# Side-chain replacements in a minibinder against a Roadblock/LAMTOR2 domain-containing protein

A lysine on a target loop stands out at this site, where the starting 94-residue minibinder meets it with an aspartate, a tyrosine and a leucine. The target is a Roadblock/LAMTOR2 domain-containing protein, possibly one domain of it. All structures and binding outcomes described here are computed, and none has been measured.

Target sequence: MNLKSTPKIYNYLDGNGNKYIISNELIEYIPVKPSFSSSGVYNGGDYIKKEISEIQYNKLATSLNIAIKNKKCHIKNRVKMSGLIVIQEENKEKAYILSPGSEEISKIENLLKNMISN

Starting binder: MVKLLSAEKNKDGYSNPPQGYKGVKVAPSIDFKFKINNKIRYLLLTEEGKKILYTFYEFDKSKKIDNAILDKKVLDDPEFKKALEIAIEYFKKQ

Modelled complex:
Amino acid sequence: MNLKSTPKIYNYLDGNGNKYIISNELIEYIPVKPSFSSSGVYNGGDYIKKEISEIQYNKLATSLNIAIKNKKCHIKNRVKMSGLIVIQEENKEKAYILSPGSEEISKIENLLKNMISN
Amino acid sequence: MVKLLSAEKNKDGYSNPPQGYKGVKVAPSIDFKFKINNKIRYLLLTEEGKKILYTFYEFDKSKKIDNAILDKKVLDDPEFKKALEIAIEYFKKQ
Repeated sequence: MNLKSTPKIYNYLDGNGNKYIISNELIEYIPVKPSFSSSGVYNGGDYIKKEISEIQYNKLATSLNIAIKNKKCHIKNRVKMSGLIVIQEENKEKAYILSPGSEEISKIENLLKNMISN
Repeated sequence: MVKLLSAEKNKDGYSNPPQGYKGVKVAPSIDFKFKINNKIRYLLLTEEGKKILYTFYEFDKSKKIDNAILDKKVLDDPEFKKALEIAIEYFKKQ
């Protein structure tokens, strides 16, 4: 057993730019500012800070790591509807851009939304 | 029946990277709104390297985003071909 390892902190940005910061005890949701366009107003909702369990963190981390390891869903540049995972590793920032419409995006975002709503 | 309703060119769209993510590059994309068999469908075209990536999706209040496999009838429709030509010309100028 090694319970002394520091769990990774993940940042996830969805296709609209809303940001989730995920630590072993907490999800922080930072929405983009509301924006106006000719078709309406985009509103990411409110800032949310919510405690999460070890089980919830492990579910999120598992889904995020699956997406990180699946090179088939990665793209080089951020585009509309892409997902962005950023992790801190040993003073380095690593970023992984997920192709629009990938299943990995759906899984990650469904988990995040469920955990913030409950 | 396919009808192209609108096109929206996206240079940035929402990629306002948070602090600590500077240097994440954004690629241009173009979004088409179609009416296909009385349903609204969106087609996102983006250029990634030498490829054009295609994503069909459907927005509604339930916030679903679908990866639809392009139907051959849609691909052969003149309205879709118009959208593809618009996208190709747009990407050439970028």

The lysine is target Lys80, part of a loop that the binder follows from Ile75 to Met81. Each design makes replacements in the template, meaning the best binder so far.

## 1. K22P/N38G/N67V

Binder loop residues Lys22 and Asn38 and strand 5 residue Asn67 have no persistent target contact. The prediction is essentially unchanged, and the template is kept. The pose shifts, Pro22 grazes target Glu93, and binder Tyr21 leaves target Lys19. None of the new side chains gains a substantial contact, which may explain the neutral result.

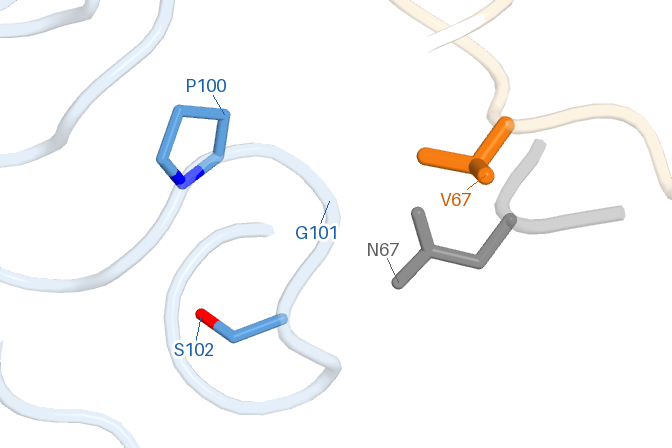
N67V is shown with the old side chain in gray, the new in orange, and target Pro100, Gly101 and Ser102 in blue. In every panel, a dashed line is a polar contact in that particular model; the text counts only contacts that most of the models share.

## 2. Y14L/K25Y/A27D

In the binder's long loop, Tyr14 rests on target Lys80, while Lys25 and Ala27 form backbone hydrogen bonds with target Arg78. Ala27 also touches target Asn77. The result is a predicted loss, with no reliable placement of the binder. Crowding near the paired backbones could contribute, as could removal of the ring beside Lys80.

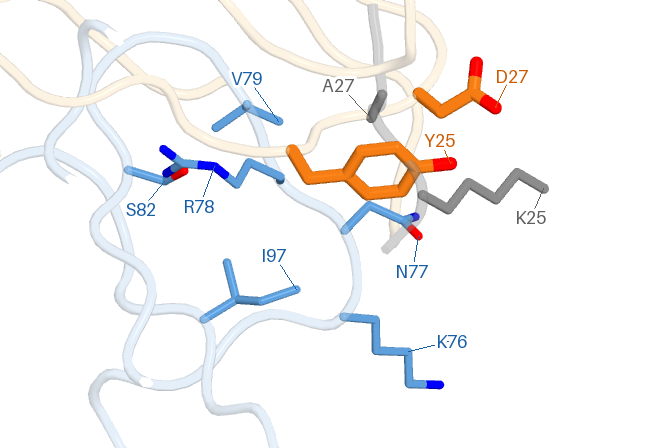
K25Y and A27D are overlaid on the template's pose near target Asn77, Arg78 and Val79.

## 3. K25Y/Y57W/N67H

Binder Lys25 pairs with the backbone of target Arg78, Tyr57 on strand 4 lies against target Met81, and Asn67 has no steady partner. A loss is predicted, and the binding mode becomes uncertain. Tryptophan may be too large beside Met81, but its effect cannot be separated from the others.

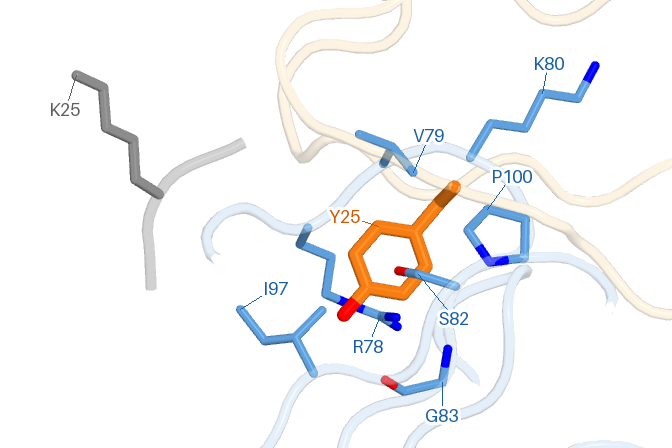
K25Y is superposed on the template's pose, with target Arg78, Val79 and Lys80.

## 4. Y21F/D31L/N67G

Binder loop residue Tyr21 hydrogen-bonds to target Asn11 and contacts target Leu13, Lys19 and Val86. On binder strand 2, Asp31 forms a salt bridge with target Lys80, whereas Asn67 is unengaged. This combination gives a predicted loss and no dependable pose. Phenylalanine lacks the hydroxyl and leucine the charge, so either missing polar interaction could be responsible.

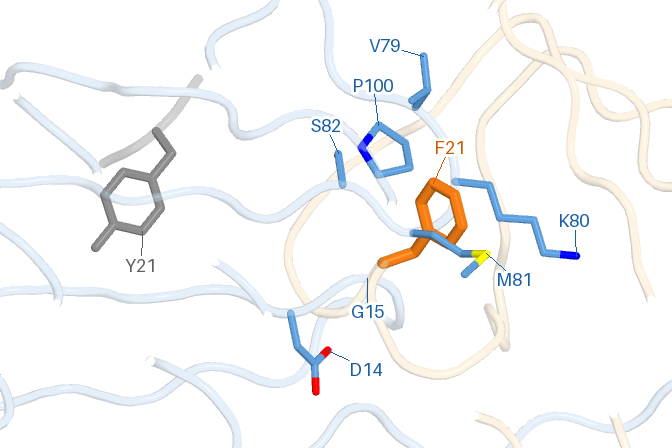
Y21F is laid onto the template's pose, with target Asp14, Gly15 and Lys80 among the residues drawn.

## 5. S15T/Y21K/V24L

Within the binder loop, Ser15 makes no lasting contact, Tyr21 covers target Leu13 and Val86, and Val24 meets target Leu84. The design registers a predicted loss and cannot be placed with confidence. Lysine is plausibly a poor substitute for a ring on this largely nonpolar sheet surface, although it is not tested alone.

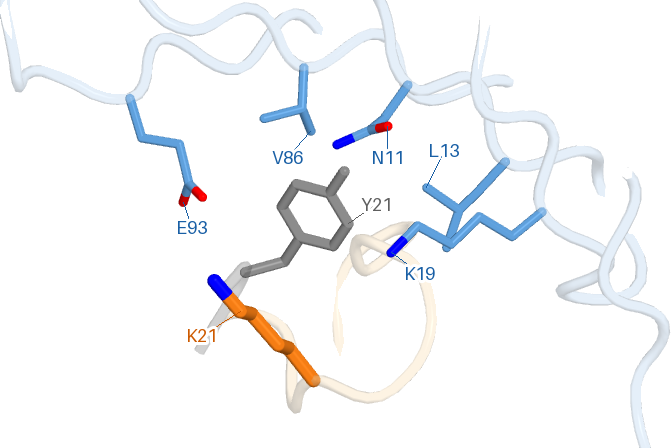
Y21K is overlaid on the template's pose beside target Asn11, Leu13 and Val86.

## 6. K25L

Binder Lys25 engages target Arg78 through its backbone. Leucine brings a predicted loss, leaving the complex poorly defined. The contacts do not explain this, since leucine offers the same backbone groups.

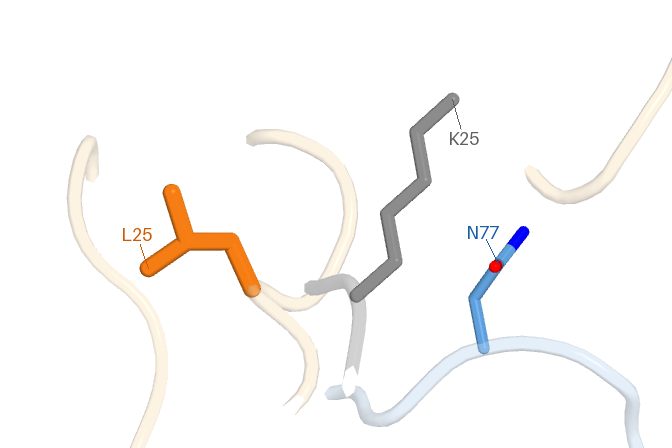
K25L is superposed on the template's pose near target Asn77.

## 7. A27S

Binder Ala27 sits against target Asn77 and shares a backbone hydrogen bond with target Arg78. A predicted loss follows, and no trustworthy pose emerges. The added hydroxyl may be hard to accommodate where the chains approach closely, or it may alter the loop's preferred shape.

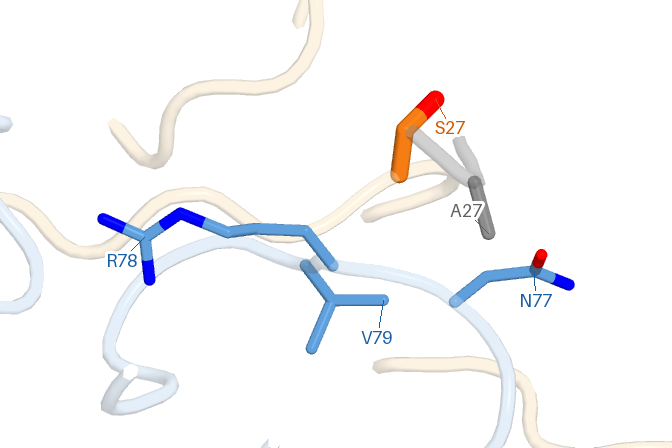
A27S is laid onto the template's pose beside target Asn77, Arg78 and Val79.

## 8. D31Y/L44Y

Binder Asp31 pairs with the charge of target Lys80, and Leu44 on strand 3 contacts target Lys80 and Met81. The two tyrosines produce a predicted loss, with the binder's position unresolved. Removing the carboxylate while adding two bulky rings probably spoils the fit around the lysine.

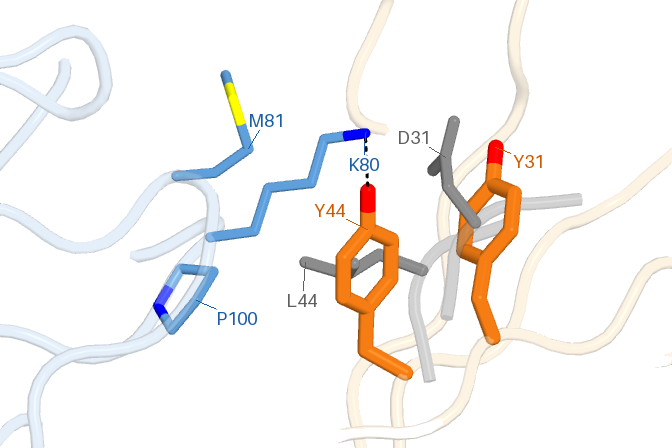
L44Y and D31Y appear with target Lys80, Met81 and Pro100.

## 9. Y21E/V26A/A27I

Binder Tyr21 lies on the target sheet around Leu13, while binder Val26 and Ala27 touch target Arg78 and Asn77, respectively. The outcome is a predicted loss without a credible docked arrangement. A charge on the nonpolar patch, reduced contact at position 26 and a branched side chain at position 27 are all possible causes.

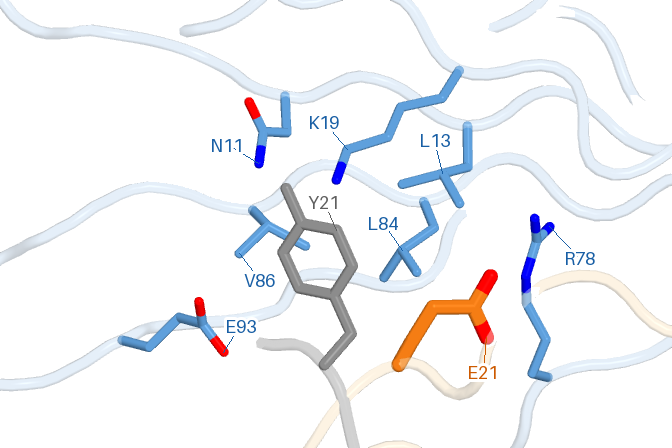
Y21E is shown with target Asn11, Leu13, Lys19 and Val86.

## 10. L53I/L70K

Leu53 on binder strand 4 only brushes target Ile75 and Ser99, and binder loop residue Leu70 has no regular partner. The pair yields a large predicted gain and becomes the template.

In a shifted pose, Ile53 rests on target Pro100, while Lys70 hydrogen-bonds to the backbone of target Gly101 and forms a salt bridge with target Glu103. Binder Pro18, Leu44 and Thr55 pick up target Leu84, Val79 and Met81, respectively, although binder Tyr21 leaves target Lys19 and binder Ile65 leaves Met81. The gain likely comes from anchoring this edge of the site with both nonpolar packing and complementary charge.

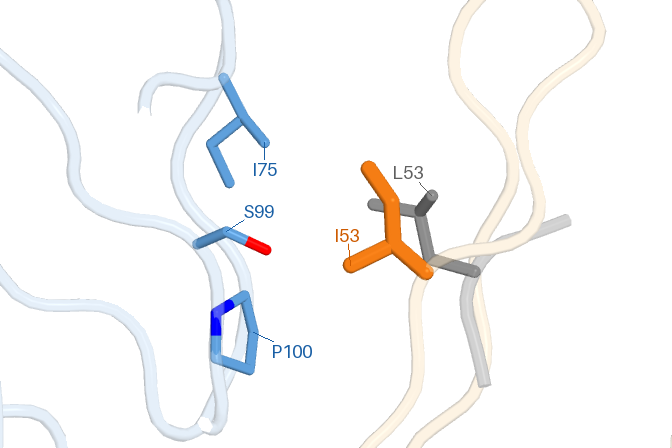
L53I appears beside target Ile75, Ser99 and Pro100.

## 11. V26S/K64G/F80Y

Binder Val26 now skims target Asn77 and Arg78. Lys64 on binder strand 5 contacts target Tyr42 and Asn43, pairing with the latter's backbone, and Phe80 in binder helix 2 has no steady contact. Neither gain nor loss is clearly predicted, so the template stands. Ser26 keeps the light contacts, Gly64 keeps the backbone bond, and Tyr80 stays unengaged. Changes elsewhere may cancel: binder Lys70, for example, reaches target Ser106 but loses its bond to target Gly101.

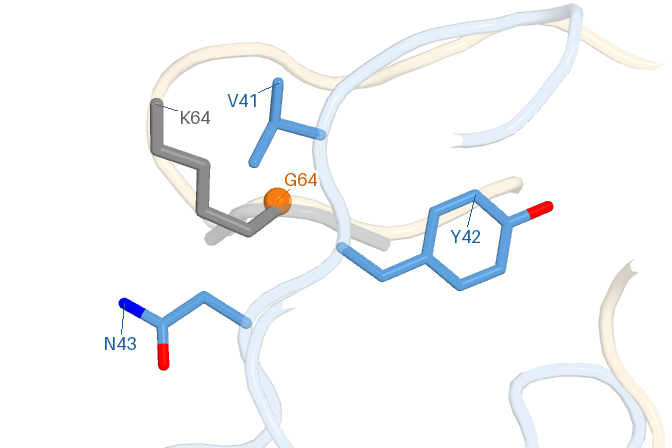
K64G is shown with target Val41, Tyr42 and Asn43.

## 12. E8D/K51L/K64G

Glu8 on binder strand 1 and Lys51 on strand 4 make glancing contact with target Ser38 and Lys72, respectively, and binder Lys64 pairs with target Asn43. A large loss is predicted, and no reliable pose remains. Since design 11 tolerates Gly64, suspicion falls on the other replacements or the combination, though such faint contacts offer no mechanism.

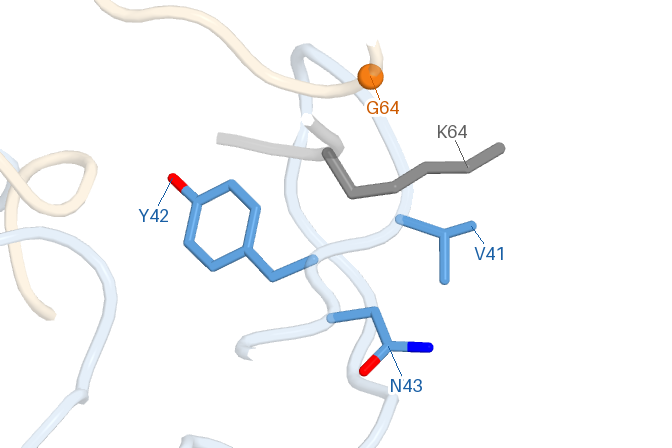
K64G is overlaid on the template's pose near target Val41, Tyr42 and Asn43.

## 13. K70L

Binder Lys70 links to the backbone of target Gly101 and the carboxylate of target Glu103. Restoring leucine causes a large predicted loss. Leu70 finds no stable partner, the pose moves, and binder Tyr42, Leu44 and Ile53 lose target Ser39, Val79 and Pro100, respectively. This reversal isolates Lys70 as a major contributor to design 10, probably because its polar bonds hold the neighboring packing in register.

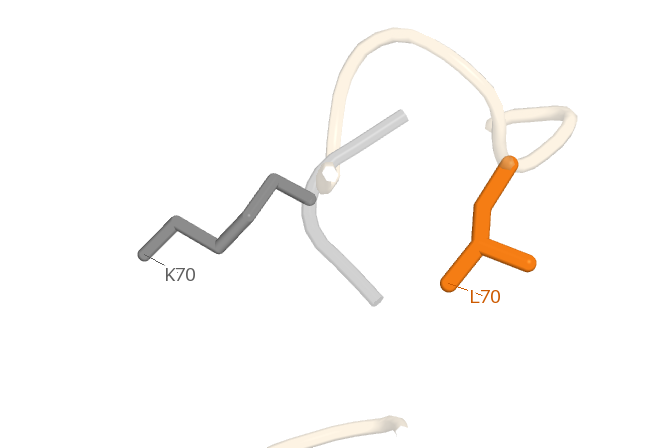
K70L is shown with the old binder laid onto the new pose and no target residue near enough to draw.

## 14. I53A/I65V

Binder Ile53 lies against target Pro100, and Ile65 on strand 5 against target Asn16. Shortening both leads to a predicted loss. Val65 still reaches Asn16, but Ala53 loses contact, and binder Leu44 and Glu48 lose their packing against target Pro100 and Lys76, respectively. Reduced coverage of the proline seems the likelier cause.

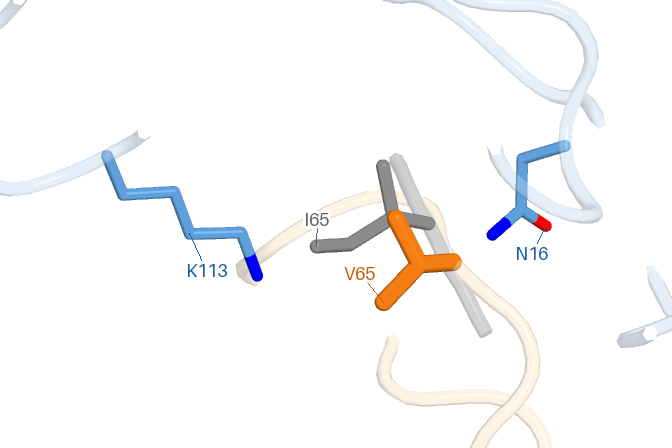
I65V appears with target Asn16 and Lys113.

## 15. T55V/K61P/I65S

Thr55 on binder strand 4 contacts target Met81 and Pro100, binder loop residue Lys61 has no persistent partner, and binder Ile65 meets target Asn16. The design shows a predicted gain, and all three replacements enter the template.

Val55 keeps both contacts and adds target Gly101. Pro61 remains unengaged, Ser65 only grazes Asn16, and binder Tyr14 gains a hydrogen bond to the backbone of target Gly15. Exchanging threonine's hydroxyl for a methyl plausibly suits the nonpolar surroundings, and proline may stiffen its loop, but neither effect is isolated.

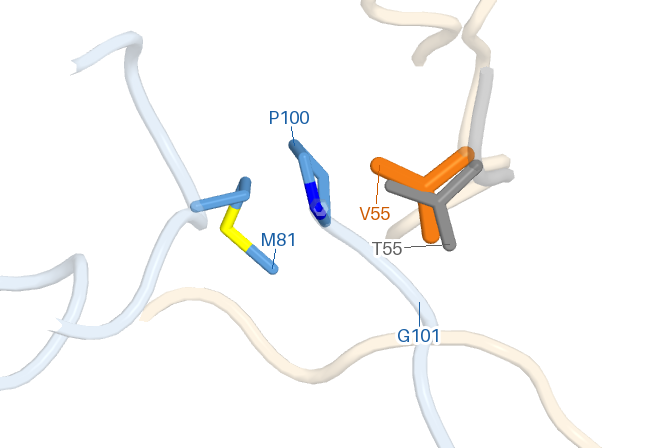
T55V is shown against target Met81, Pro100 and Gly101.

## 16. Y14K/Y57N

Binder Tyr14 hydrogen-bonds to target Gly15 and Tyr42 and touches target Asn16 and Lys80. Binder Tyr57 hydrogen-bonds to Lys80 and lies against it and target Met81. The predicted loss is large, with no convincing pose. Both rings flanking the target lysine are gone, and a new positive charge nearby may repel it.

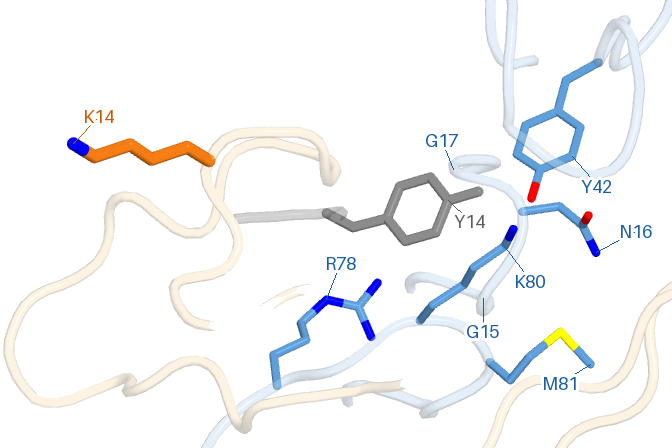
Y14K is superposed on the template's pose among target Gly15, Asn16, Tyr42 and Lys80.

## 17. V24Y/L44Y/F59S

Binder Val24 touches target Arg78, and binder Leu44 sits among target Val79, Lys80 and Pro100. Phe59 on binder strand 4 covers target Ser39 through Tyr42. These replacements incur a large predicted loss and leave the docking uncertain. Tyr44, also present in design 8, may crowd the center, while serine cannot cover the surface that phenylalanine does.

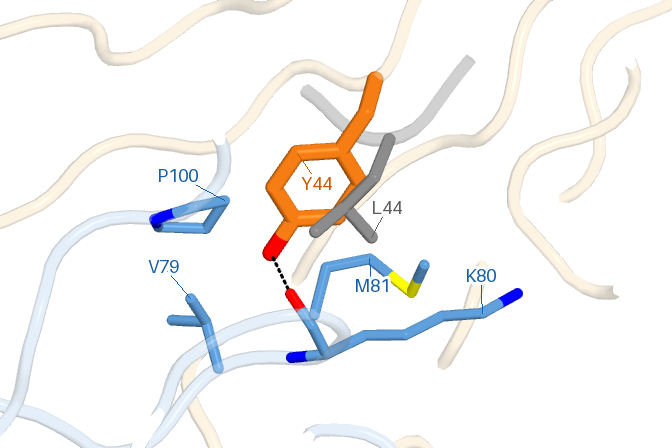
L44Y appears with target Val79, Lys80, Met81 and Pro100.

## 18. K64G

Binder Lys64 leans on target Asn43 and pairs with its backbone. Made alone on this template, the replacement gives a predicted gain and is carried forward. Gly64 retains the backbone bond. Binder Tyr21 and Val24 gain contact with target Leu13 and Leu84, respectively, as binder Tyr14 releases target Gly15 and Asn16. Glycine's flexibility may let the binder settle differently, although designs 11 and 12 suggest that any benefit depends on the surrounding sequence.

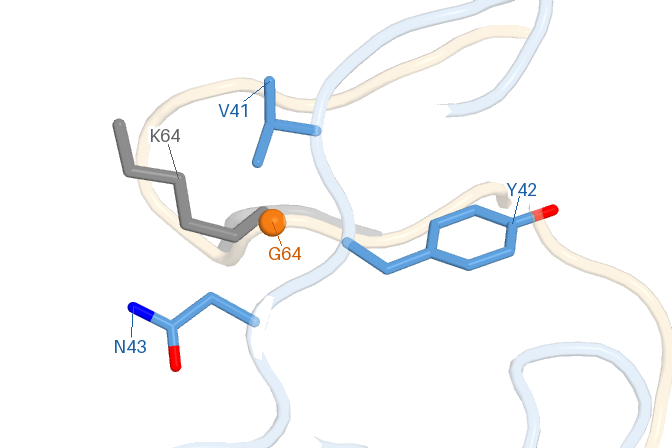
K64G is drawn beside target Val41, Tyr42 and Asn43.

## 19. G64Y

Binder Gly64 holds target Asn43 through a backbone hydrogen bond alone. Tyrosine results in a predicted loss and is not retained. It rests against Asn43, but the hydrogen bond disappears and binder Val24 leaves target Leu84. The bulky ring probably keeps the backbones apart, which a new contact between binder Tyr21 and target Glu93 does not appear to offset.

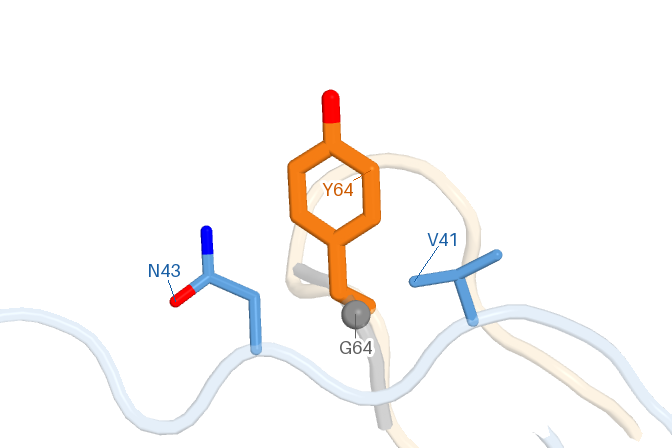
G64Y is shown with target Val41 and Asn43.

## The final design and what the target favors

Design 18 is the best overall. It carries L53I/T55V/K61P/K64G/I65S/L70K and shows a large predicted gain over the start, with a confidently modelled interface.

Final binder: MVKLLSAEKNKDGYSNPPQGYKGVKVAPSIDFKFKINNKIRYLLLTEEGKKIIYVFYEFDPSKGSDNAIKDKKVLDDPEFKKALEIAIEYFKKQ

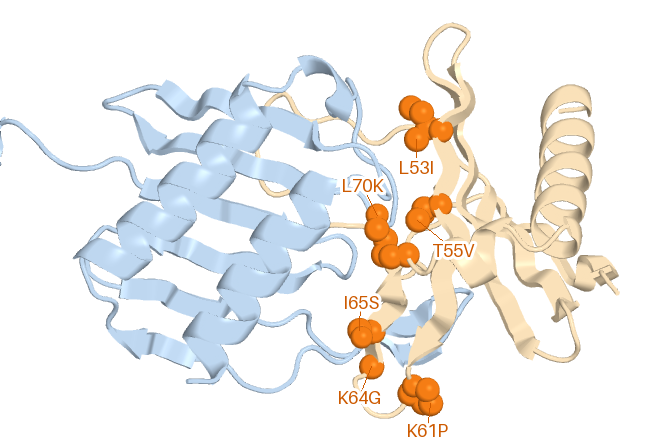
The final complex has the target in pale blue and the binder in pale orange, with side chains that differ from the start as orange spheres.

The predictions favor a binder that surrounds target Lys80 with acidic and nonpolar groups. Binder Asp31 and Asp66 supply salt bridges, Tyr57 a ring and a hydrogen bond, and Leu44 aliphatic packing. Next to this center, branched nonpolar side chains at binder positions 53 and 55 cover target Pro100, with Val55 also meeting target Met81. The clearest single preference is lysine at binder position 70, reaching target Gly101 and Glu103.

Backbone pairing holds two further points: binder Lys25 and Ala27 with target Arg78, and binder position 64 with target Asn43, where glycine does best in the final context. Binder Tyr21 and Val24 cover the target sheet around Leu84, and binder Phe59 covers target Ser39 through Tyr42.

Single replacements argue against leucine at binder positions 25 or 70, serine at 27 and tyrosine at 64. With less certainty, because the replacements come in groups, the predictions also disfavor tyrosine at 44, alanine at 53, removal of the charge at 31, and replacement of the aromatic residues at 14, 21, 57 and 59.